# Substitutions in an antibody Fv designed against YqfC

The target was the sporulation protein YqfC from *Blautia*.

Target sequence: MEKRLNWKDNLVKAAGIPEDLAYGQPVVTVTGHRRAVIQNYRGILLYTSEKLVLRTSHGIVTVCGKDLQILSYCGDEMEITGWIGDIHLG

Starting Fv, numbered sequentially along each chain: VH: QVQLVQSGAEVKKPGSSVKVSCKASGYTFTDYMMHWVRQAPGQGLEWMGWIIPVIDTAQYNEKFKGRVTITADKSTSTAYMELSSLRSEDTAVYYCARVHRGTAYWGQGTTVTVSS VL: DIQMTQSPSSLSASVGDRVTITCKASQNIYNYLAWYQQKPGKAPKSLISSASTLASGVPSRFSGSGSGTDFTLTISSLQPEDFATYFCQQYRRKPYTFGQGTKVEIK

Predicted structure:
Amino acid sequence: MEKRLNWKDNLVKAAGIPEDLAYGQPVVTVTGHRRAVIQNYRGILLYTSEKLVLRTSHGIVTVCGKDLQILSYCGDEMEITGWIGDIHLG
Amino acid sequence: QVQLVQSGAEVKKPGSSVKVSCKASGYTFTDYMMHWVRQAPGQGLEWMGWIIPVIDTAQYNEKFKGRVTITADKSTSTAYMELSSLRSEDTAVYYCARVHRGTAYWGQGTTVTVSS
Amino acid sequence: DIQMTQSPSSLSASVGDRVTITCKASQNIYNYLAWYQQKPGKAPKSLISSASTLASGVPSRFSGSGSGTDFTLTISSLQPEDFATYFCQQYRRKPYTFGQGTKVEIK
Repeated sequence: MEKRLNWKDNLVKAAGIPEDLAYGQPVVTVTGHRRAVIQNYRGILLYTSEKLVLRTSHGIVTVCGKDLQILSYCGDEMEITGWIGDIHLG
Repeated sequence: QVQLVQSGAEVKKPGSSVKVSCKASGYTFTDYMMHWVRQAPGQGLEWMGWIIPVIDTAQYNEKFKGRVTITADKSTSTAYMELSSLRSEDTAVYYCARVHRGTAYWGQGTTVTVSS
Repeated sequence: DIQMTQSPSSLSASVGDRVTITCKASQNIYNYLAWYQQKPGKAPKSLISSASTLASGVPSRFSGSGSGTDFTLTISSLQPEDFATYFCQQYRRKPYTFGQGTKVEIK
């Protein structure tokens, strides 16, 4: 079972505040199958060795693979290593 | 400014446990990983593990498997490292560090002395 | 585990000298290497990340180079405040191992 932050509810409840679009779209930079840098995400929904699921202002970004490791993260930027097989932009 | 303030020095007997705290300020605690590193007297640095506070997920150096527990309390912006079944070889300064892409802000260190 | 071997273990140098410290990884770590400076009784301080990127506020006399398994920290003109112990660390794979340290002392 996946624990989710209530980001959709927060988005729906926004009271005239500029949309998360003001902070830009998610950017995914991939180096072969070994590394990805993900920018402008808003939250981590799931992290396992096979799947990383991130909330963004433009939907869900899902990284699937093997031995996935968050090498580092800060705020809205993270670096992932391992073997990356698939990146879904929802 | 980023500040990591650790709990005070501890003197422990073999077989007991120690829990070191690391209170963070000057940044959003859940936005970064927190690492724990130790240094025995006159020796080099040894990585113990990290935690991702926002999802309460930790990973450890296998050397310490079964003896180390790293936790975080998001409401107080405080990370904890507990080391159990202490041995004299565990005498060291224990550091927390906020590390991102190889750049770190370090706590002041907590001296743990294990002696009979 | 990835072993990190520094050379030399210690060195004596004078203010103004060029100092070179090497760090060798037992397997390919690409550019996932950091350098730290530590003065006695103090926590380590970040100098370099990603093998060659200077941390904020670090003087330009510090530089890092290398990739793969062989890495170098260079201090182009040693200053009085640079007498310290220097550590490399790989962060490619757990456990994130450190070199044994290089002590830079006044000659």

All structures and outcomes described here were predicted by computation, and none was tested by experiment.

## Candidate 1: heavy V54I

Heavy V54, in CDR-H2, only grazed target I44 and Y73. With V54I, predicted binding was essentially unchanged, and the starting Fv remained the working design. The isoleucine just brushed target Y73, so its extra carbon probably found little surface to bury.

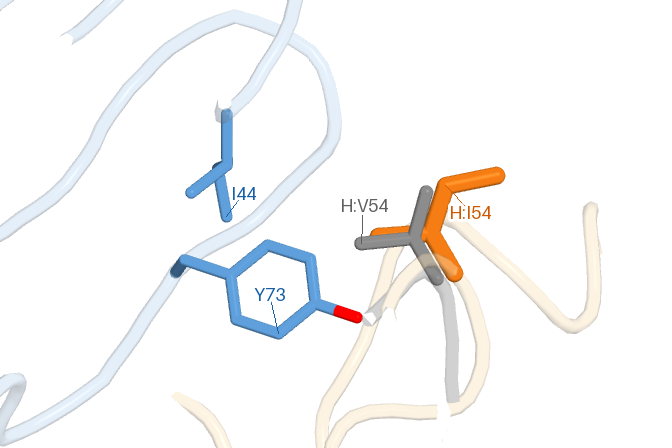
Heavy V54I, with the old side chain in gray, the new one in orange, and target I44 and Y73 in blue. These views use one predicted model apiece and draw its polar contacts as dashes; the description keeps to bonds found in a majority of the models.

## Candidate 2: heavy P53F and light Y30K

Heavy P53F replaced a CDR-H2 proline in faint contact with target Y73, and light Y30K replaced a CDR-L1 tyrosine resting against target R34. The calculation strongly disfavored the pair, and the Fv could not be placed reliably. Losing proline may have altered the loop, or lysine may have repelled the target arginine, but the effects were not separated.

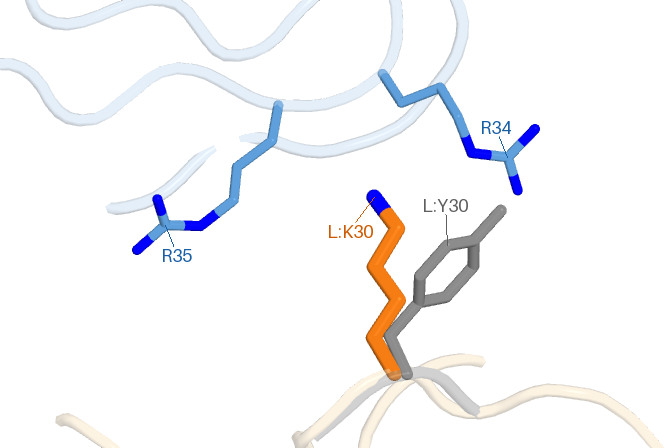
Light Y30K, overlaid on the working design's pose, with target R34 and R35.

## Candidate 3: heavy V54L

Heavy V54L put leucine in place of the valine at the fringe of target I44 and Y73. By the model, this candidate was about as likely to bind as the working design, which was retained. Leucine merely skimmed target Y73, again suggesting that the shape of an aliphatic side chain mattered little here.

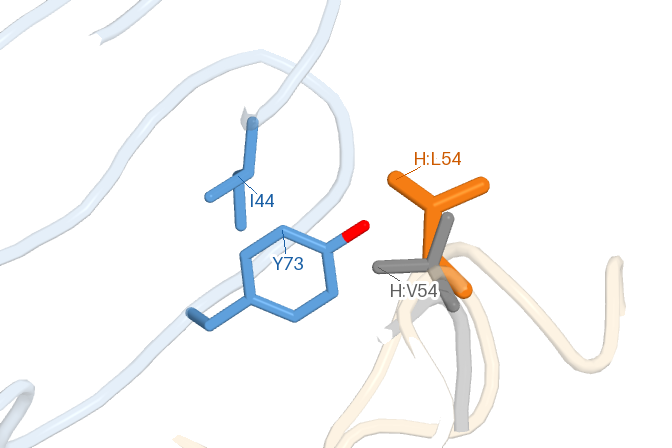
Heavy V54L beside target I44 and Y73.

## Candidate 4: heavy Y32I and light Y32N

Heavy Y32, in CDR-H1, lay against target C74 and hydrogen-bonded through its backbone to target Y73. Light Y32, in CDR-L1, contacted target L71 and T81 and hydrogen-bonded to target E79. Heavy Y32I with light Y32N made the Fv far less likely to bind, by the model. No dependable complex emerged, perhaps because the smaller residues could not replace the broad aromatic surfaces.

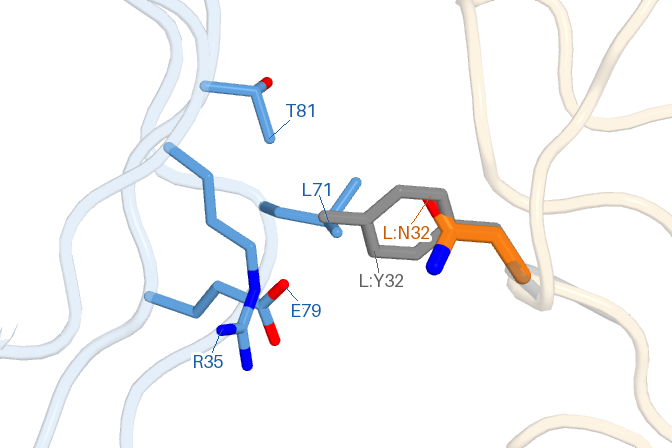
Light Y32N, superimposed on the working design's pose, with target R35, L71, E79 and T81.

## Candidate 5: heavy D31P and R101F

Heavy D31, in CDR-H1, met target G75 through packing and a hydrogen bond between backbones. Heavy R101, in CDR-H3, formed a salt bridge with target E79 but sat near the positive target R35. Together, D31P and R101F were predicted to weaken binding greatly, leaving the Fv's position uncertain. Proline lacks a backbone amide hydrogen and phenylalanine lacks a charge, and either loss could have mattered.

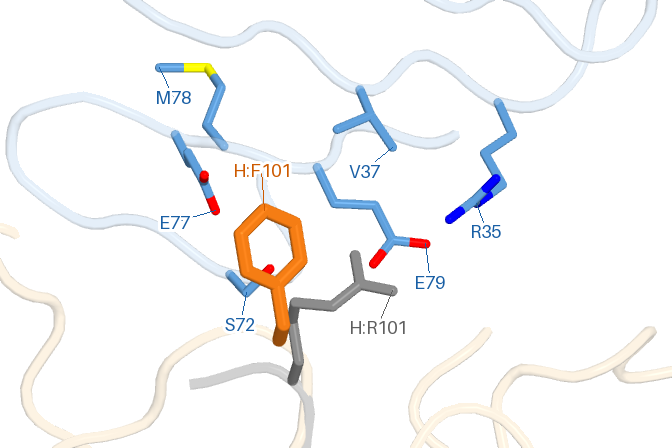
Heavy R101F among target R35, S72, E77 and E79.

## Candidate 6: light Y30E

Light Y30E introduced an acid where tyrosine had leaned on target R34. The calculation showed no clear preference, and the substitution was not carried forward. Glutamate did form a salt bridge with target R34, but this may only have offset the lost ring contact and the cost of stripping water from the charges.

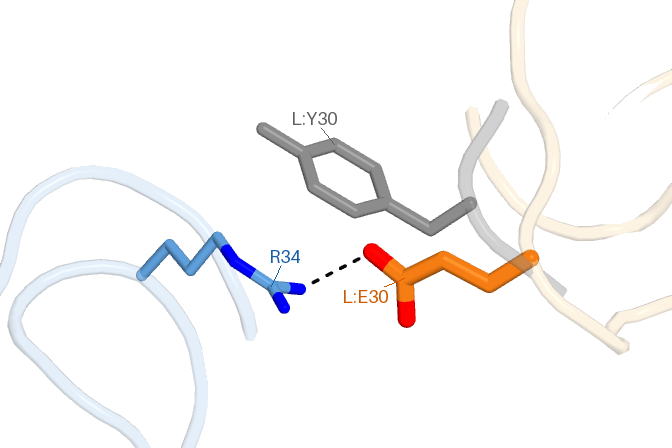
Light Y30E next to target R34.

## Candidate 7: light K94Y and Y96F

In CDR-L3, light K94 scarcely reached target Q69, and light Y96 made only glancing contact with target Q69 and L71. The Fv carrying K94Y and Y96F was predicted to bind much more tightly and became the working design.

Light Y94 settled against target Q69 and I70, with a hydrogen bond from its own backbone to the former and another to the backbone of the latter. Light F96 packed against target L71, a contact that light Y91 gave up. A closer fit to this largely hydrophobic stretch of strand probably helped, although neither substitution could be credited alone.

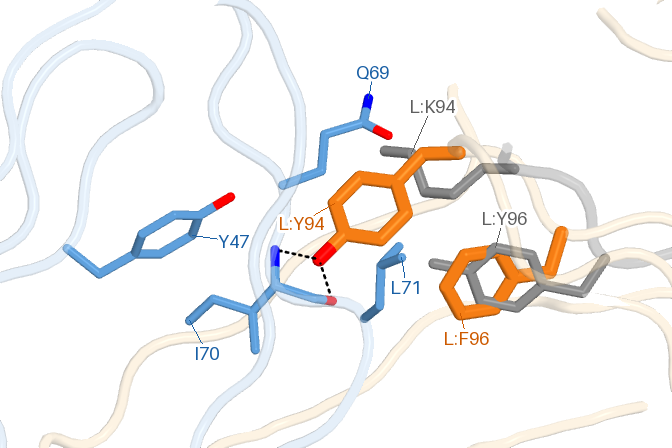
Light K94Y and Y96F with target Y47, Q69, I70 and L71.

## Candidate 8: heavy R101Q

In the new working design, heavy R101 formed its salt bridge with target E77. R101Q was strongly disfavored by the calculation. Glutamine still hydrogen-bonded to target E77, but a neutral amide was apparently a poor replacement for a positive charge. Elsewhere, heavy W50 lost contact with target I70, and light R92 lost its hydrogen bond to target T81.

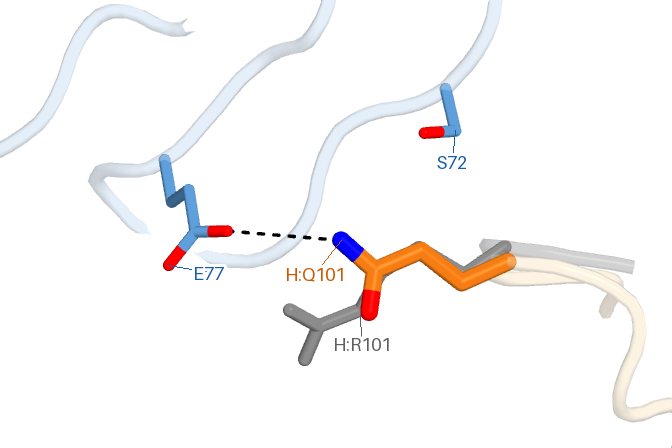
Heavy R101Q beside target S72 and E77.

## Candidate 9: heavy Y32E and light Y94T

Heavy Y32E removed the ring lying against target C74, while light Y94T removed the one covering target Q69 and I70. Predicted binding fell sharply, and the model found no convincing arrangement of the complex. Placing a charge against cysteine, shortening the CDR-L3 side chain, or both may have been responsible.

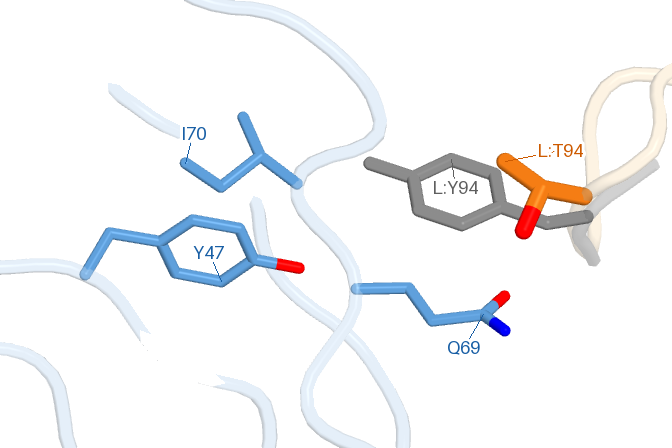
Light Y94T, overlaid on the working design's pose, with target Y47, Q69 and I70.

## Candidate 10: heavy R101Y

Heavy R101Y exchanged the arginine paired with target E77 for tyrosine. By the model, the candidate was much less likely to bind, and its placement was unresolved. Since both a flexible amide and an aromatic ring had fared poorly as single substitutions, this acidic patch probably called for arginine's charge and reach.

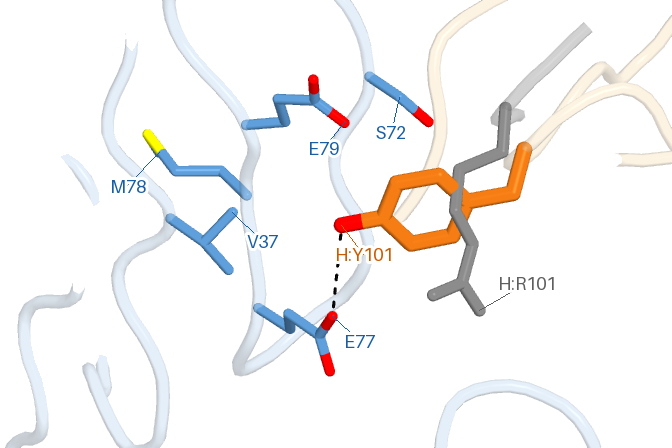
Heavy R101Y among target V37, S72, E77 and E79.

## Candidate 11: heavy I55T and light F96L

Heavy I55, in CDR-H2, contacted target I44, and light F96 contacted target L71. The calculation heavily disfavored combining heavy I55T with light F96L. Threonine still reached target I44, whereas leucine made no persistent contact with the target. Light Y94 picked up target L71, but this apparently did not make up for the reduced hydrophobic surface at one or both positions.

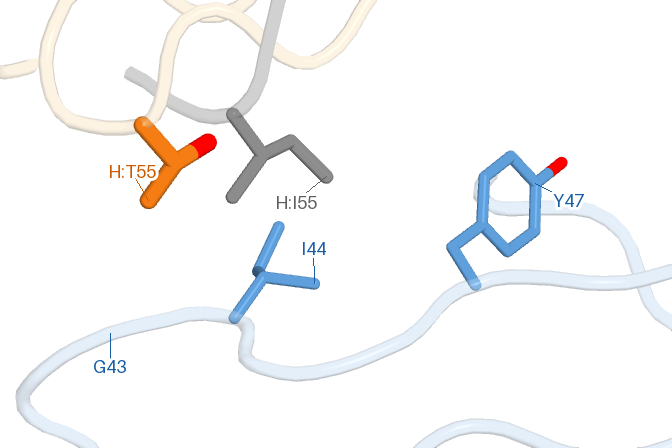
Heavy I55T with target G43, I44 and Y47.

## Candidate 12: heavy H100Y

Heavy H100, in CDR-H3, touched target Y73 and C74 and hydrogen-bonded to the backbone of the former. H100Y was favored by the calculation and joined the working design. Tyrosine gave up that hydrogen bond but stretched across target S72, Y73 and C74, while the backbones of heavy Y32 and M33 gained hydrogen bonds to target Y73. The larger ring probably seated the heavy chain better along this strand.

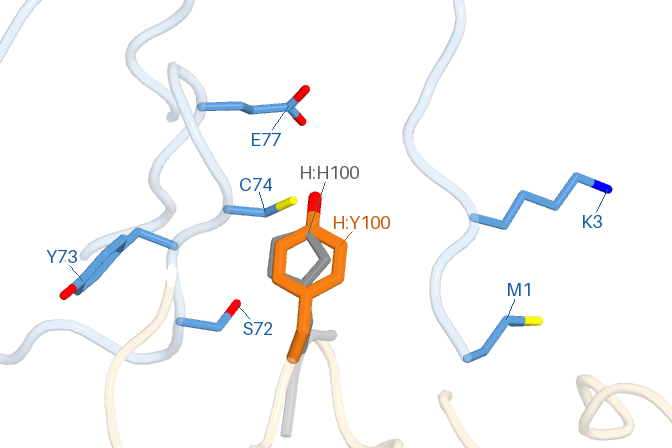
Heavy H100Y with target S72, Y73, C74 and E77.

## Candidate 13: heavy Y100A

Heavy Y100A cut the ring spanning target S72, Y73 and C74 back to a methyl group. The resulting Fv was predicted to bind far more weakly. Alanine hardly reached those residues, supporting the inference that this position needed enough bulk to cover the strand.

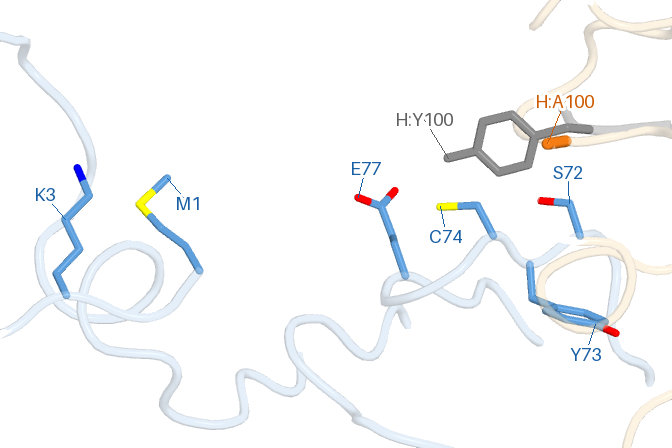
Heavy Y100A beside target S72, Y73, C74 and E77.

## Candidate 14: heavy I52L

Heavy I52, in CDR-H2, sat against target Y47 and Y73. With I52L, the Fv was more likely to bind, by the model, and became the working design. Leucine contacted target I44 and Y73, and heavy W50 regained target I70, although heavy Y32 and M33 lost their backbone hydrogen bonds to target Y73. Moving the side chain's branch outward probably improved the hydrophobic fit without adding volume.

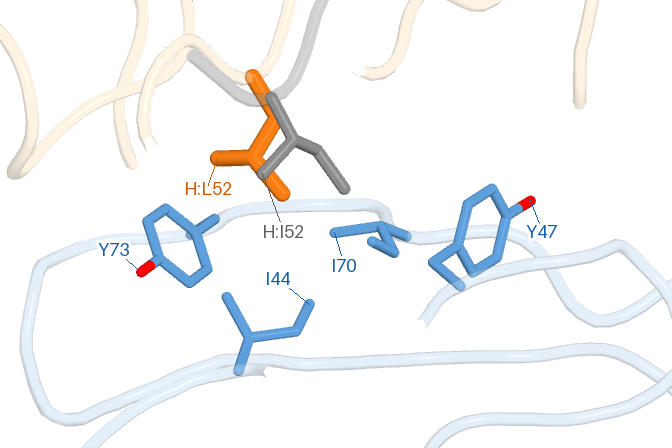
Heavy I52L among target I44, Y47, I70 and Y73.

## Candidate 15: heavy W50N

Heavy W50, in CDR-H2, bridged target Y47 and I70. W50N weakened predicted binding and was not kept. Asparagine had no lasting target contact, and heavy L52 and I55 parted from target I44 and L46, respectively. Backbone hydrogen bonds gained at target Y73 seemingly could not repay the loss of the large indole ring.

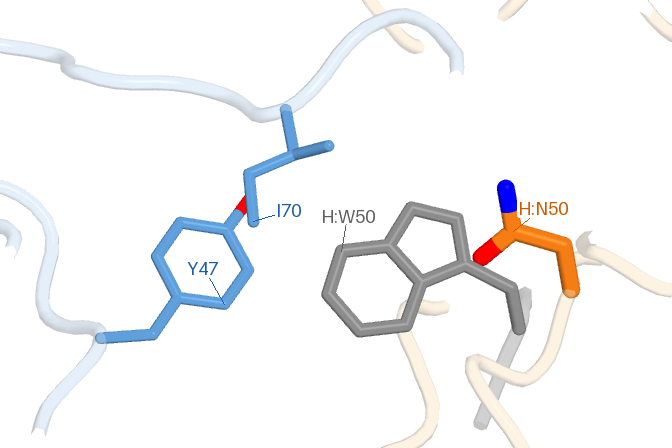
Heavy W50N with target Y47 and I70.

## Candidate 16: heavy Y32M

Heavy Y32M placed methionine where tyrosine had rested on target C74. The calculation disfavored it by a wide margin. Methionine kept that contact, so the local contacts did not explain the result. However, heavy W50 lost target Y47 and I70, and heavy L52 lost target I44, hinting that the rigid ring helped orient the heavy chain.

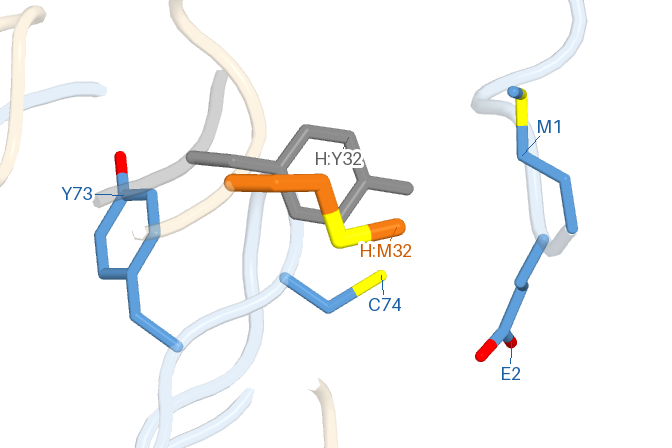
Heavy Y32M near target M1, E2, Y73 and C74.

## Candidate 17: heavy Y100H and light Y94K

Heavy Y100H and light Y94K restored the starting residues where tyrosines had covered target S72 to C74 and target Q69 and I70, respectively. Binding was predicted to be much weaker. Histidine recovered its hydrogen bond to the target Y73 backbone but packed only against target C74, and lysine just grazed target Q69. The loss of aromatic coverage was the likely cause, though each position's share was unknown.

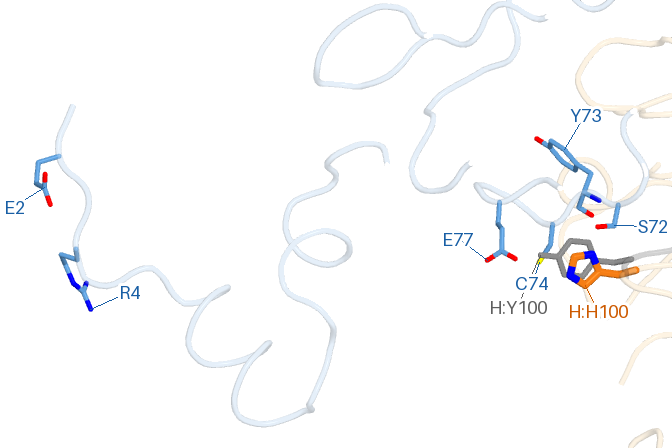
Heavy Y100H with target S72, Y73, C74 and E77.

## Candidate 18: light Y32F

Light Y32 lay against target L71 and E79 and hydrogen-bonded to the latter. Y32F, which removed only the hydroxyl, left the Fv far less likely to bind, by the model. Phenylalanine preserved the packing but not the hydrogen bond, suggesting that this polar link was important. Heavy L52 and I55 also lost contact with target I44 and L46, respectively.

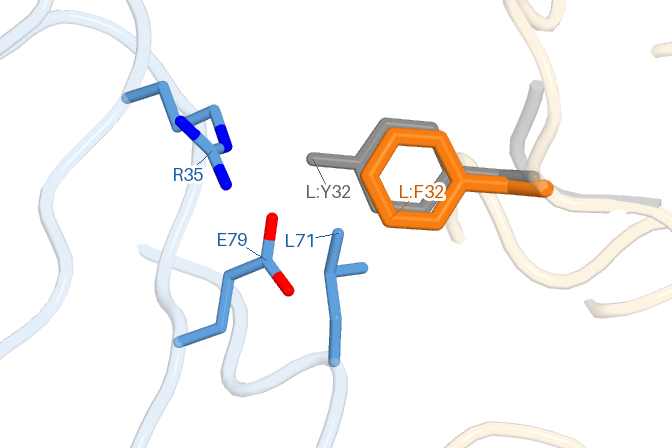
Light Y32F beside target R35, L71 and E79.

## The final design

Candidate 14 was the best overall, carrying heavy I52L and H100Y with light K94Y and Y96F. The calculation strongly favored it over the starting Fv, and its interface was predicted with confidence.

Final sequence: VH: QVQLVQSGAEVKKPGSSVKVSCKASGYTFTDYMMHWVRQAPGQGLEWMGWILPVIDTAQYNEKFKGRVTITADKSTSTAYMELSSLRSEDTAVYYCARVYRGTAYWGQGTTVTVSS VL: DIQMTQSPSSLSASVGDRVTITCKASQNIYNYLAWYQQKPGKAPKSLISSASTLASGVPSRFSGSGSGTDFTLTISSLQPEDFATYFCQQYRRYPFTFGQGTKVEIK

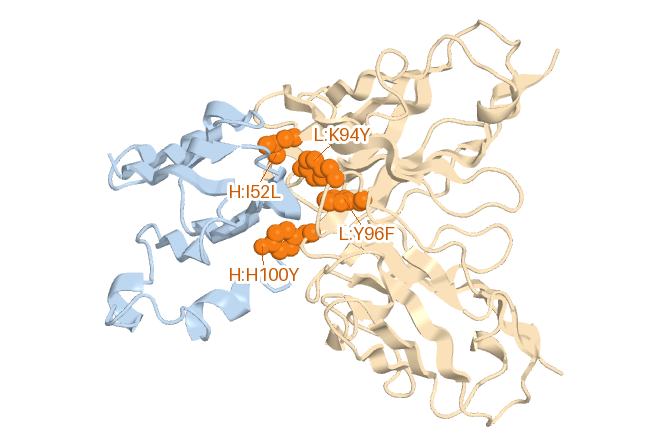
The final complex, with the target in pale blue, the Fv in pale orange, and side chains that differ from the start as orange spheres.

## What this target wants from a binder

The predictions favored aromatic coverage of the target strand from Q69 to C74. Light Y94 and F96, introduced together, covered one end, while heavy Y100 and Y32 covered the other, beside the backbone hydrogen bond between heavy D31 and target G75. Target I44 to Y47, I70 and Y73 suited hydrophobic partners: a large ring at heavy 50, leucine over isoleucine at heavy 52, and support from heavy M33 and I55.

At the target's acidic residues, the model preferred a positive arginine at heavy 101 for target E77 and a tyrosine hydroxyl at light 32 for target E79.

The predictions argued against neutralizing that arginine, removing that hydroxyl, or trading the central aromatic rings for smaller or more flexible side chains. At the margins, neither a larger aliphatic residue at heavy 54 nor a salt bridge from light 30 brought a predicted gain.